# A nanobody against the helical face of bS20

The only tyrosine in this target stands on a helix among nonpolar neighbours. It offers a broad aromatic surface with a polar hydroxyl at its edge. Close by lie a valine, a leucine and a proline from the same helical stretch, then a second helical stretch that mixes charged residues with small alanines, and finally a loose tail. A binder for this site has to cover greasy surface without losing its footing among the charges.

The target is the small ribosomal subunit protein bS20 from Acidobacteriota, a protein that helps build the small ribosomal subunit. The binder is a nanobody, a single antibody domain that reaches its target mainly through three loops, CDR1, CDR2 and CDR3. Every structure here is a computed model, and every verdict on binding is read from such models, not from a measurement.

Target sequence: MANHKSAAKKAKQDIARRARNRAGKSRLRTELKKIRKLIQEGSSEAVTKLPAMYSLIDRSAKKGFIHQNAADRLKARLASHMPAAQ

Starting nanobody sequence: QVKLQQSGGGLVQPGGSLRLSCAASESNLNIIMEGWYRQAPGNQRELVATIISRGFTNYADSVKGRFTISRDNAKNTVYLQMNNLEPGDTAVYYCNLYVQRGKNKADQYWGQGTQVTVSS

Predicted structure:
């Protein structure tokens, strides 16, 4: 049997890691929901928040919360759906 | 009134290159995002590339590795370098610009369009 303290330490580290990943994905999902609502409403506030949203998406991909392909798709879709000025 | 003046299109053979330019008529704009879009006959206008303040860029999958968006702040101009062009890149290319006008307000401006034709 492996060292009891080593197995317990690894189990605790795995729990903490999974919690951090879940929190990161939840934060990204929340912020995406906010900006998508602004887009649906046609609010130009969506455009003003886009740089910060891109930074969060890129950071999330770098930390492994989402795959890089998903990050690229999200950014492209957000940019293409920005409300038009008339 | 911000005006966007485009240049650099034309006819080119497959495998060739073109550089599109889009110059804004005003300086000192609080620019949030600039982009290049294209529209082929019978199709909807589609996103090609964007550049956001602080230099973050994004590209459509169909142009990654071949096209590069860049900005020259001193000339108030955004560029699209198009390499290894294919017949499927044939379209009218439009630049656009989002300018922040208030905390929650941005205005969008479009260039007049420039034709790019890739044909033998």
């Amino acid at each position: 049997m492996a060292n009891h303290k080593s197995a317990a330490k690894k189990a605790k580290q795995d729990i903490a890691r999974r919690a951090r990943n879940r929190a990161g994905k939840s934060r990204l999902r929340t912020e995406l929901k906010k900006i998508r609502k602004l887009i649906q409403e046609g609010s130009s506030e969506a455009v003003t928040k886009l740089p910060a949203m891109y930074s969060l998406i890129d950071r999330s991909a770098k930390k492994g919360f989402i795959h890089q392909n998903a990050a690229d798709r999200l950014k492209a879709r957000l940019a293409s759906h920005m409300p038009a000025a008339q | 009134q911000v005006k966007l003046q485009q240049s650099g299109g034309g006819l080119v053979q497959p495998g060739g290159s073109l550089r599109l330019s889009c110059a804004a008529s005003e300086s000192n704009l609080n620019i949030i995002m600039e982009g290049w879009y294209r529209q082929a006959p019978g199709n909807q206008r589609e996103l090609v590339a964007t550049i956001i303040s602080r230099g973050f860029t994004n590209y459509a999958d169909s142009v990654k590795g071949r096209f590069t968006i860049s900005r020259d702040n001193a000339k108030n101009t955004v560029y699209l370098q198009m390499n290894n062009l294919e017949p499927g890149d044939t379209a009218v290319y439009y630049c656009n610009l989002y300018v922040q006008r208030g905390k929650n307000k941005a205005d969008q401006y479009w260039g007049q369009g420039t034709q790019v034709t890739v044909s033998s």

Residues are numbered sequentially along each chain. On the target, the tyrosine is Y54. V47, T48, L50, P51 and A52 share its helical stretch, D72 to S80 form the second, and M82 to Q86 make up the tail. In the starting model, the binder's CDR1 places I32 against V47, T48 and P51, and M33 against M82. Its CDR2 sets I52 and F56 on Y54 and N58 on A76, while CDR3 reaches V47, T48 and the tail.

## CDR1 against the first helix

The first candidate carries the swap I32A, in CDR1. It is predicted to be neutral, so the parent stays as it is. The isoleucine lies against the target's V47, T48 and P51, whereas the alanine only grazes V47 and P51. Much of a nonpolar contact disappears at no predicted cost, which suggests that this side chain adds little in this particular pose.

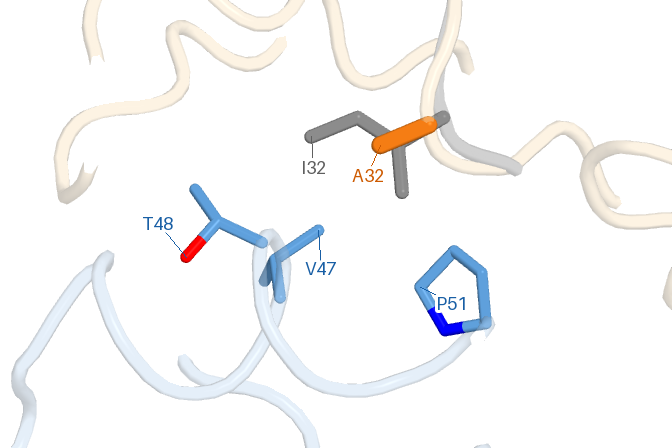
Close-up of I32A, with the old side chain gray, the new one orange and the target's V47, T48 and P51 blue. Each close-up shows one of several predicted models, with close polar atoms joined by dashes; the discussion ignores those that don't recur across predictions.

Next door in CDR1, the candidate M33F is predicted to be beneficial and becomes the new parent. M33 meets only M82 in the target's tail. F33 reaches V47, L50, A79 and M82, bridging both helical stretches and the tail. A likely reason is that the larger aromatic ring covers more of this nonpolar surface. Nearby, the binder's T50 gains a contact with A79, while I32 gives up P51.

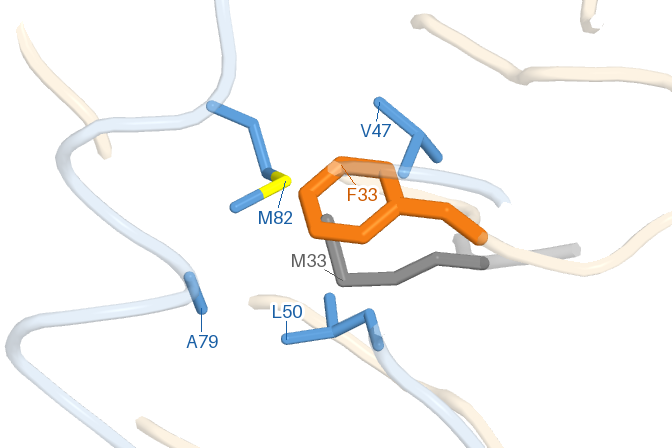
Close-up of M33F, with the target's V47, L50, A79 and M82 drawn.

The next candidate combines F33M, which undoes the previous gain, with two CDR2 swaps, F56V and N58S. Together they are predicted to be strongly deleterious, and the parent is kept. In the parent, F33 covers its four nonpolar partners, F56 lies on Y54, and N58 hydrogen-bonds to Y54 while also touching K75 and A76. With all three changed, the model no longer settles on a trustworthy placement, so no new contacts can be read. Three side chains change at once, and this result alone cannot say which matters.

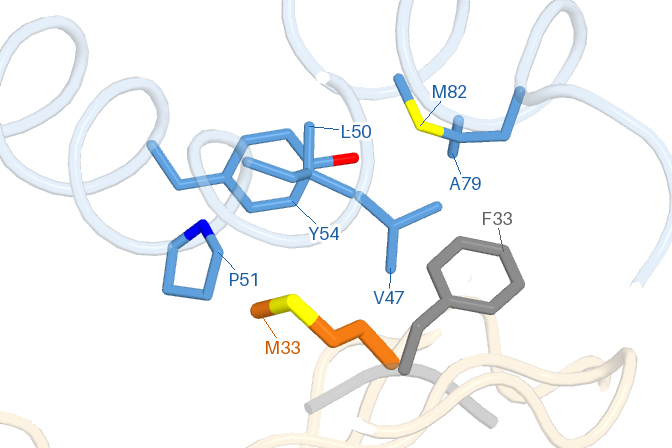
Close-up of F33M, with the target's V47, L50, P51, Y54, A79 and M82 drawn.

## The loop tips of CDR3 and CDR2

G102S, at the tip of CDR3, is predicted to be deleterious, by a plain rather than a large margin, and is not carried forward. G102 has no lasting contact with the target, and the candidate's own placement is unreliable. The contacts therefore give no explanation. One possibility is that the loop depends on glycine, which has no side chain and bends more freely than serine.

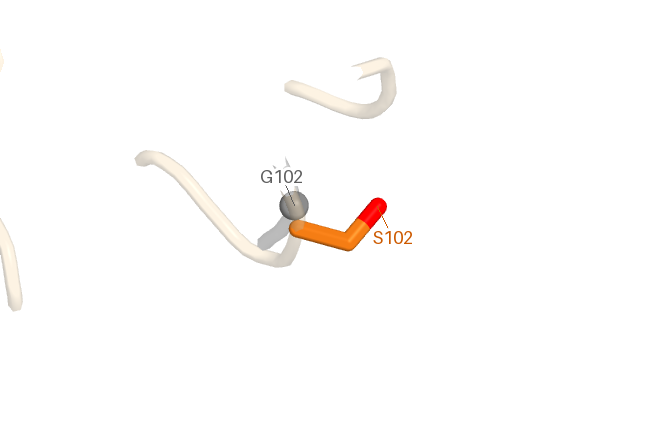
Close-up of G102S laid onto the parent's pose, with no target residue close enough to be drawn.

In CDR2, the candidate R54S is predicted to be beneficial and becomes the parent. Neither the arginine nor the serine holds a lasting contact with the target. The one recorded change is a loss elsewhere: the side chain of Q108 in CDR3 no longer hydrogen-bonds to the backbone of A85. The contacts do not account for the gain, though a smaller side chain may simply crowd this spot less.

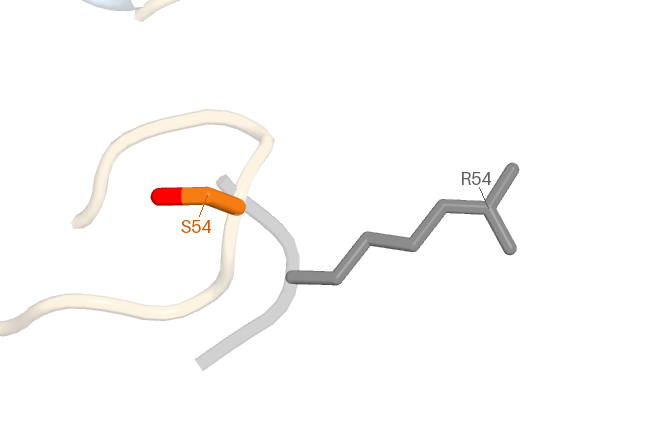
Close-up of R54S, with no target residue close enough to be drawn.

Another triple candidate joins I32L in CDR1, F56V in CDR2 and K105S in CDR3. The set is predicted to be beneficial, and all three swaps pass into the new parent. The whole binder shifts on the target. I32 had rested on V47 and T48, and L32 now sits against L50, P51 and Y54. F56 had covered Y54, whereas V56 lies by D72. At position 105, lysine and serine alike make only glancing contact. I52 leaves Y54 for D72, K75 and A76, while F33 loses V47 and N58 loses A76. The new pose gives Y54 a nonpolar partner from CDR1 in place of those from CDR2, but the credit cannot be divided among the three swaps.

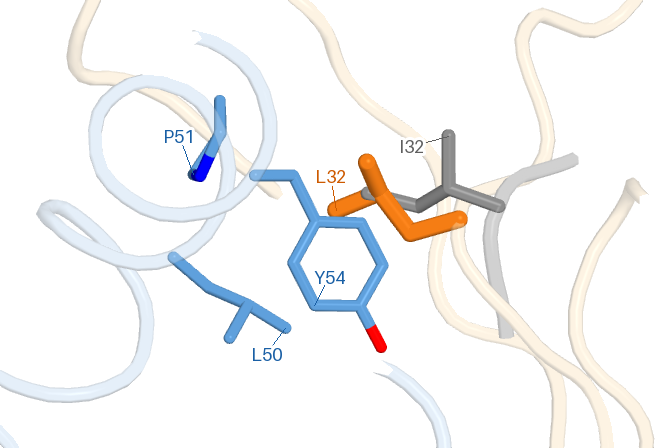
Close-up of I32L, with the old binder laid onto the new pose and the target's L50, P51 and Y54 drawn.

K103R, in CDR3, is predicted to be neutral, and the parent is unchanged. Lysine and arginine both brush lightly against P51 and A52. The swap keeps a long, positively charged side chain in a place where it has little to hold, which probably explains why so little happens.

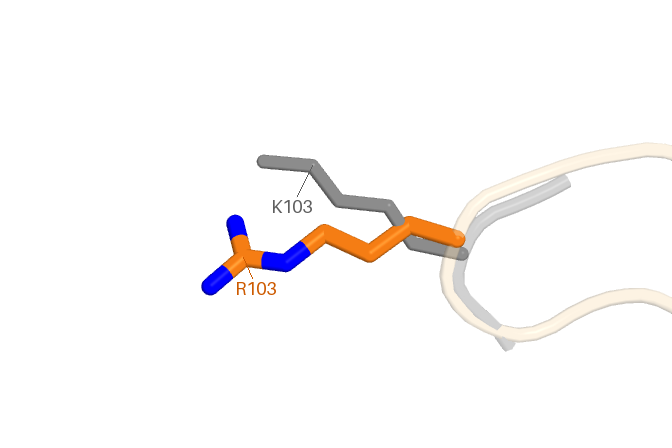
Close-up of K103R, with no target residue close enough to be drawn.

## The nonpolar core and its CDR2 edge

With L32 now lying on L50, P51 and Y54, the candidate L32F is predicted to be strongly deleterious and is dropped. The model loses any dependable placement of the binder. Phenylalanine is as nonpolar as leucine but bulkier, so the likeliest difficulty is room, not polarity.

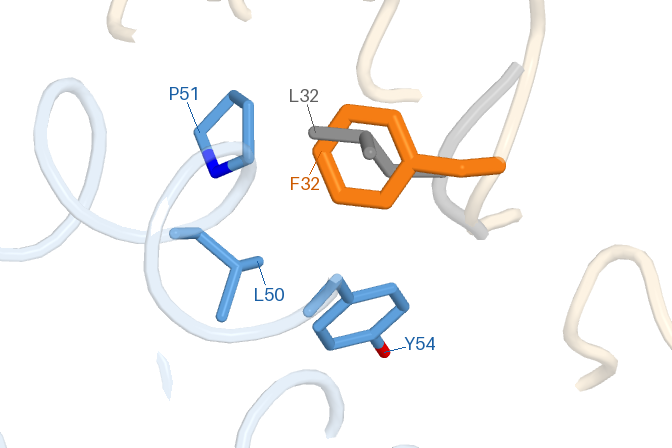
Close-up of L32F, with the target's L50, P51 and Y54 drawn.

F33M returns, this time alone, and is predicted to be strongly deleterious. The parent keeps F33, which lies against L50, A79 and M82, while the methionine version has no pose worth reading. This single swap is enough to undo the current parent, which makes it a plausible main culprit in the earlier triple, though that test used a different parent. Losing the aromatic ring is the simplest reading.

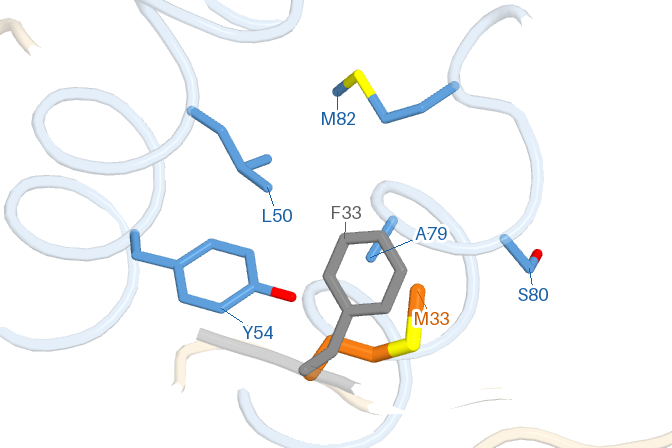
Close-up of F33M, with the target's L50, Y54, A79, S80 and M82 drawn.

S54N, in CDR2, is predicted to be strongly deleterious as well, so S54 remains. The serine makes only marginal contact with D72, and the asparagine candidate has no reliable pose. So large a drop is hard to explain from so light a contact. Asparagine is also polar but larger, which would fit a position with little spare room.

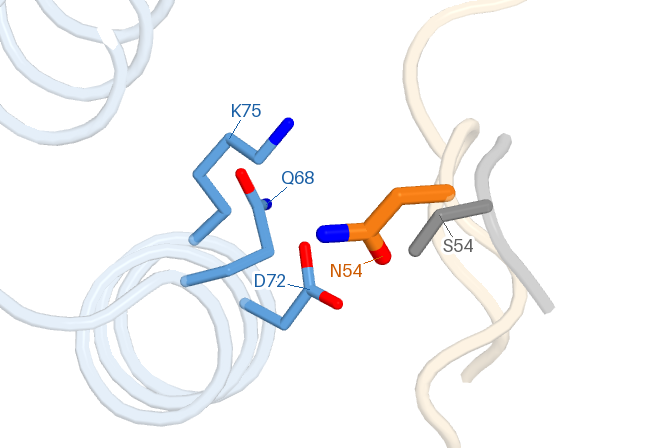
Close-up of S54N laid onto the parent's pose, with the target's Q68, D72 and K75 drawn.

The next candidate unites F33M, V56F in CDR2 and Y98F in CDR3. It is predicted to be strongly deleterious, and none of the three is kept. Here the contacts look respectable. M33 holds only A79, but F56 spreads over D72, R73 and A76, and F98 touches V47, L50, A79 and M82, where Y98 had only V47 and M82. The side chains of Y37 and Q108 also gain hydrogen bonds to the backbones of S80 and P83, although Y37 leaves A84. These additions do not rescue the candidate. F33M was damaging by itself in this same parent, so it may suffice here, and the other two swaps stay unjudged.

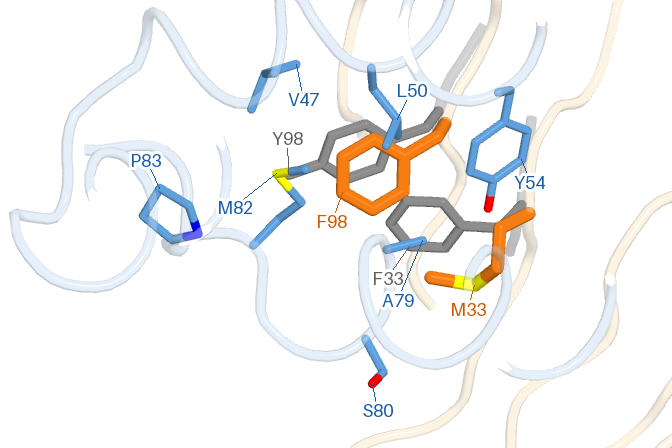
Close-up of Y98F and F33M, with the target's V47, L50, Y54, A79, S80, M82 and P83 drawn.

## CDR3 along the first helix

Q100L is predicted to be strongly deleterious, and Q100 stays. The glutamine rests on P51, while the leucine merely skims it. The two side chains are similar in size, so the loss may come from giving up a polar group, but the contacts show only the weaker hold on P51.

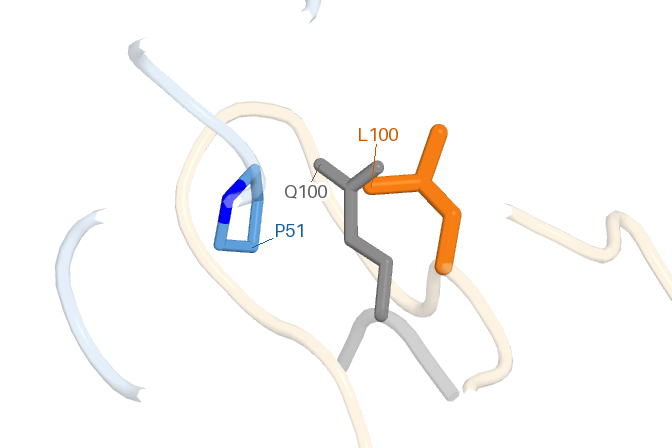
Close-up of Q100L, with the target's P51 drawn.

Two further CDR3 swaps arrive together, Y98V and K103P. The pair is predicted to be beneficial, and both enter the new parent. Y98 lies against V47 and M82, while V98 keeps only a faint touch on V47. At the other position, K103 grazes P51 and A52, whereas P103 forms a backbone-to-backbone hydrogen bond with A52. N58 also regains its contact with A76. The gain comes despite less contact at position 98, and this candidate does not show which swap is responsible.

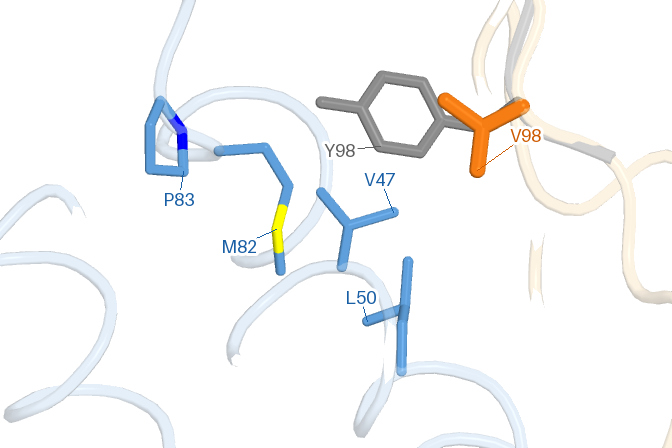
Close-up of Y98V, with the target's V47, L50, M82 and P83 drawn.

The candidate with L32I and S54I is predicted to be strongly deleterious, leaving the parent in place. I32 touches the same L50, P51 and Y54 as L32 did, and I54 gains a contact with D72. Elsewhere, R45 loses Q86 and V56 loses D72. Setting a nonpolar side chain beside the acidic D72 is a poor chemical match and may contribute, but the two swaps are not separated.

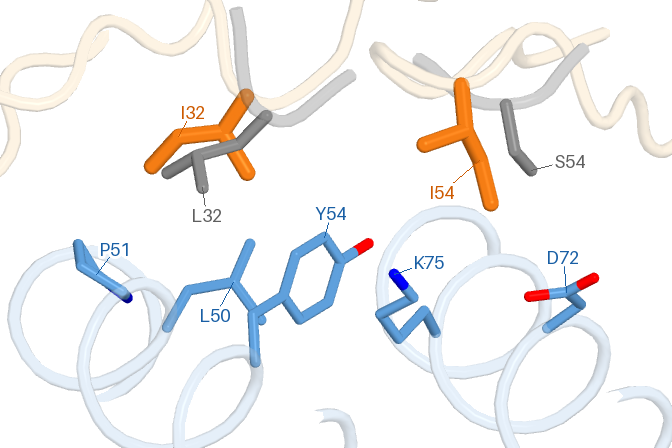
Close-up of L32I and S54I, with the target's L50, P51, Y54, D72 and K75 drawn.

L32F comes back with a CDR2 partner, I52T. The pair is predicted to be strongly deleterious and is set aside. L32 covers L50, P51 and Y54, and I52 lies across D72, K75 and A76, but the candidate has no dependable pose in which to follow either. L32F had already failed alone in an earlier parent, so its bulk may be enough to explain the drop. What I52T adds is unknown.

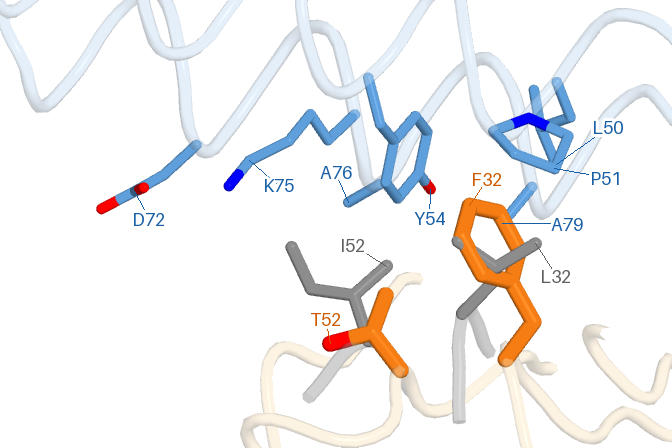
Close-up of L32F and I52T, with the target's L50, P51, Y54, D72, K75, A76 and A79 drawn.

P103L is predicted to be neutral, and the parent keeps its proline. The backbone hydrogen bond with A52 survives, and the leucine side chain adds contact with A52 itself. Because that bond belongs to the backbone, it evidently does not require proline.

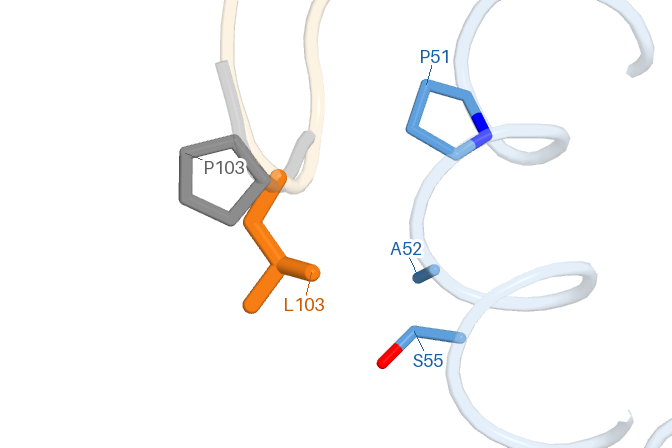
Close-up of P103L, with the target's P51, A52 and S55 drawn.

## Return to the CDR1 and CDR2 contacts

L32N is predicted to be strongly deleterious and is not adopted. N32 still reaches L50 and Y54 but loses P51. New contacts from T50 to A79 and from Q108 to V47 do not make up for it. Asparagine is polar, and it probably pays a price for being placed against a largely nonpolar patch.

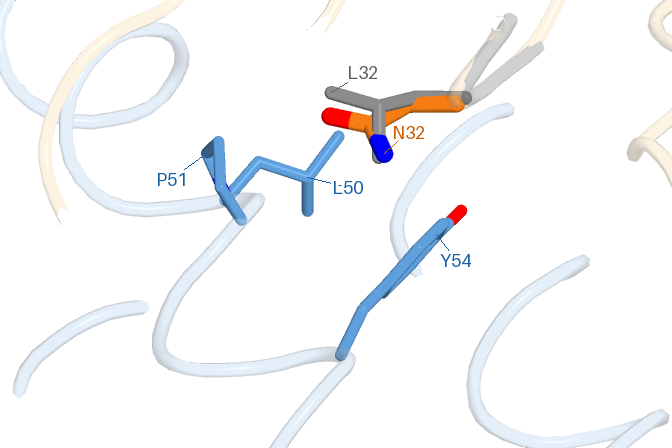
Close-up of L32N, with the target's L50, P51 and Y54 drawn.

Another triple brings together F33V in CDR1, I52E in CDR2 and G102L in CDR3. It is predicted to be strongly deleterious, and the parent stands. Its F33 covers L50, A79 and M82, its I52 lies on D72, K75 and A76, and its G102 just meets P51. The candidate offers no reliable pose. Valine is smaller than phenylalanine, and a glutamate near D72 would set two negative charges close together, though K75 is also nearby. Either could hurt, but the blame cannot be assigned.

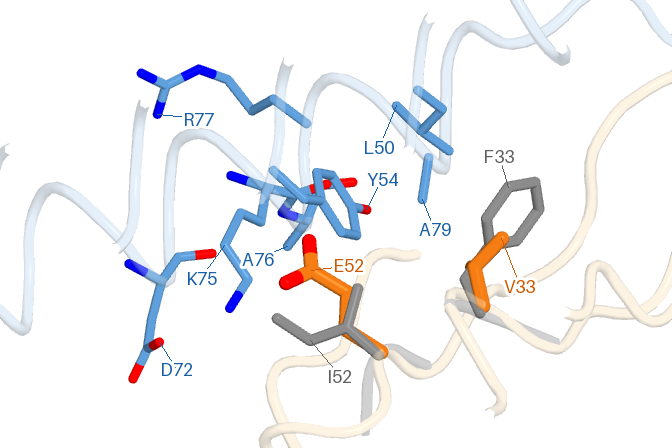
Close-up of I52E and F33V laid onto the parent's pose, with the target's L50, Y54, D72, K75, A76, R77 and A79 drawn.

The last candidate, P103R, is predicted to be neutral, so the proline stays. R103 keeps the backbone hydrogen bond with A52 and adds no side-chain contact. As with leucine, what the target meets here is mainly the binder's backbone.

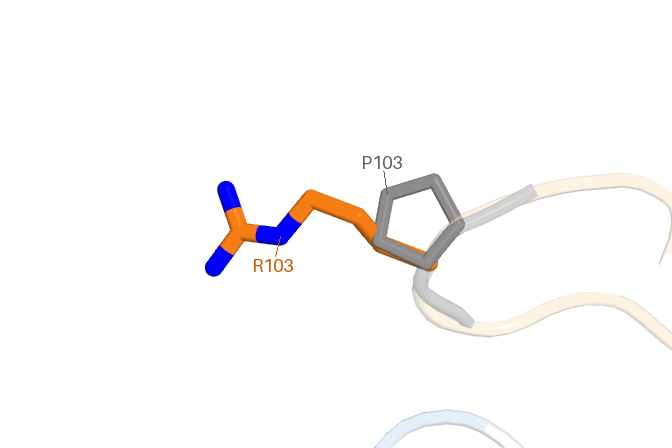
Close-up of P103R, with no target residue close enough to be drawn.

## The final interface and what the target wants

The best design is therefore the parent that carries M33F, R54S, I32L, F56V, K105S, Y98V and K103P. It is predicted to be far better than the starting nanobody, and its modelled interface is confident.

Final nanobody sequence: QVKLQQSGGGLVQPGGSLRLSCAASESNLNILFEGWYRQAPGNQRELVATIISSGVTNYADSVKGRFTISRDNAKNTVYLQMNNLEPGDTAVYYCNLVVQRGPNSADQYWGQGTQVTVSS

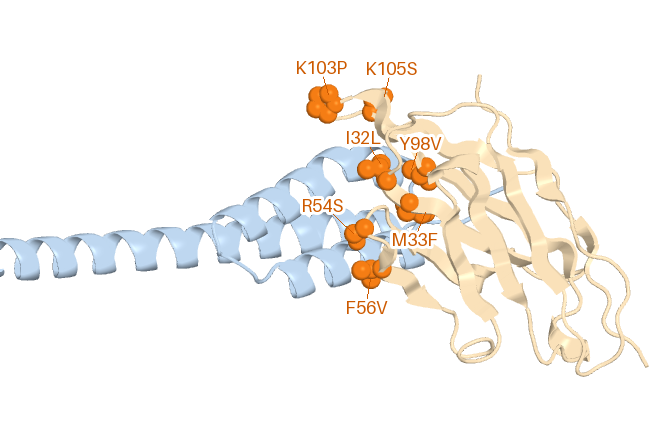
The whole final complex, with the target pale blue, the binder pale orange and the side chains that differ from the start shown as orange spheres.

The predictions favor a nonpolar CDR1 centre. Position 33 wants a phenylalanine, lying on L50, A79 and M82: methionine does worse in both single-swap comparisons, and valine appears only in a failed combination. Position 32 favors leucine against L50, P51 and Y54. Phenylalanine and asparagine each fail there alone, which argues against both extra bulk and polarity. Isoleucine fails only alongside S54I, so its case is open. The harmless I32A belongs to the earlier pose and does not show that alanine would serve now.

In CDR2, small and polar suits position 54, where serine outdoes both arginine and asparagine. I52 bridges D72, K75 and A76, and V56 touches D72 and A76, but their alternatives were tried only in combinations. N58 looks worth keeping, since its side chain hydrogen-bonds to the backbone of A76, yet it too lacks a test of its own.

In CDR3, Q100 against P51 is favored over leucine, and G102 over serine. Position 103 is forgiving: its backbone meets A52, and proline, leucine and arginine are predicted to do equally well. That tolerance hints that Y98V may account for much of the gain it shared with K103P, but Y98V was never tried alone. Around this core, Y37, R45, L47 and W110 of the framework support the contact with S80 and the tail, and none of them was varied.

The broader lesson is to fit the nonpolar patch closely, keep side chains small where CDR2 passes D72, and not mistake a longer list of contacts for a better predicted binder.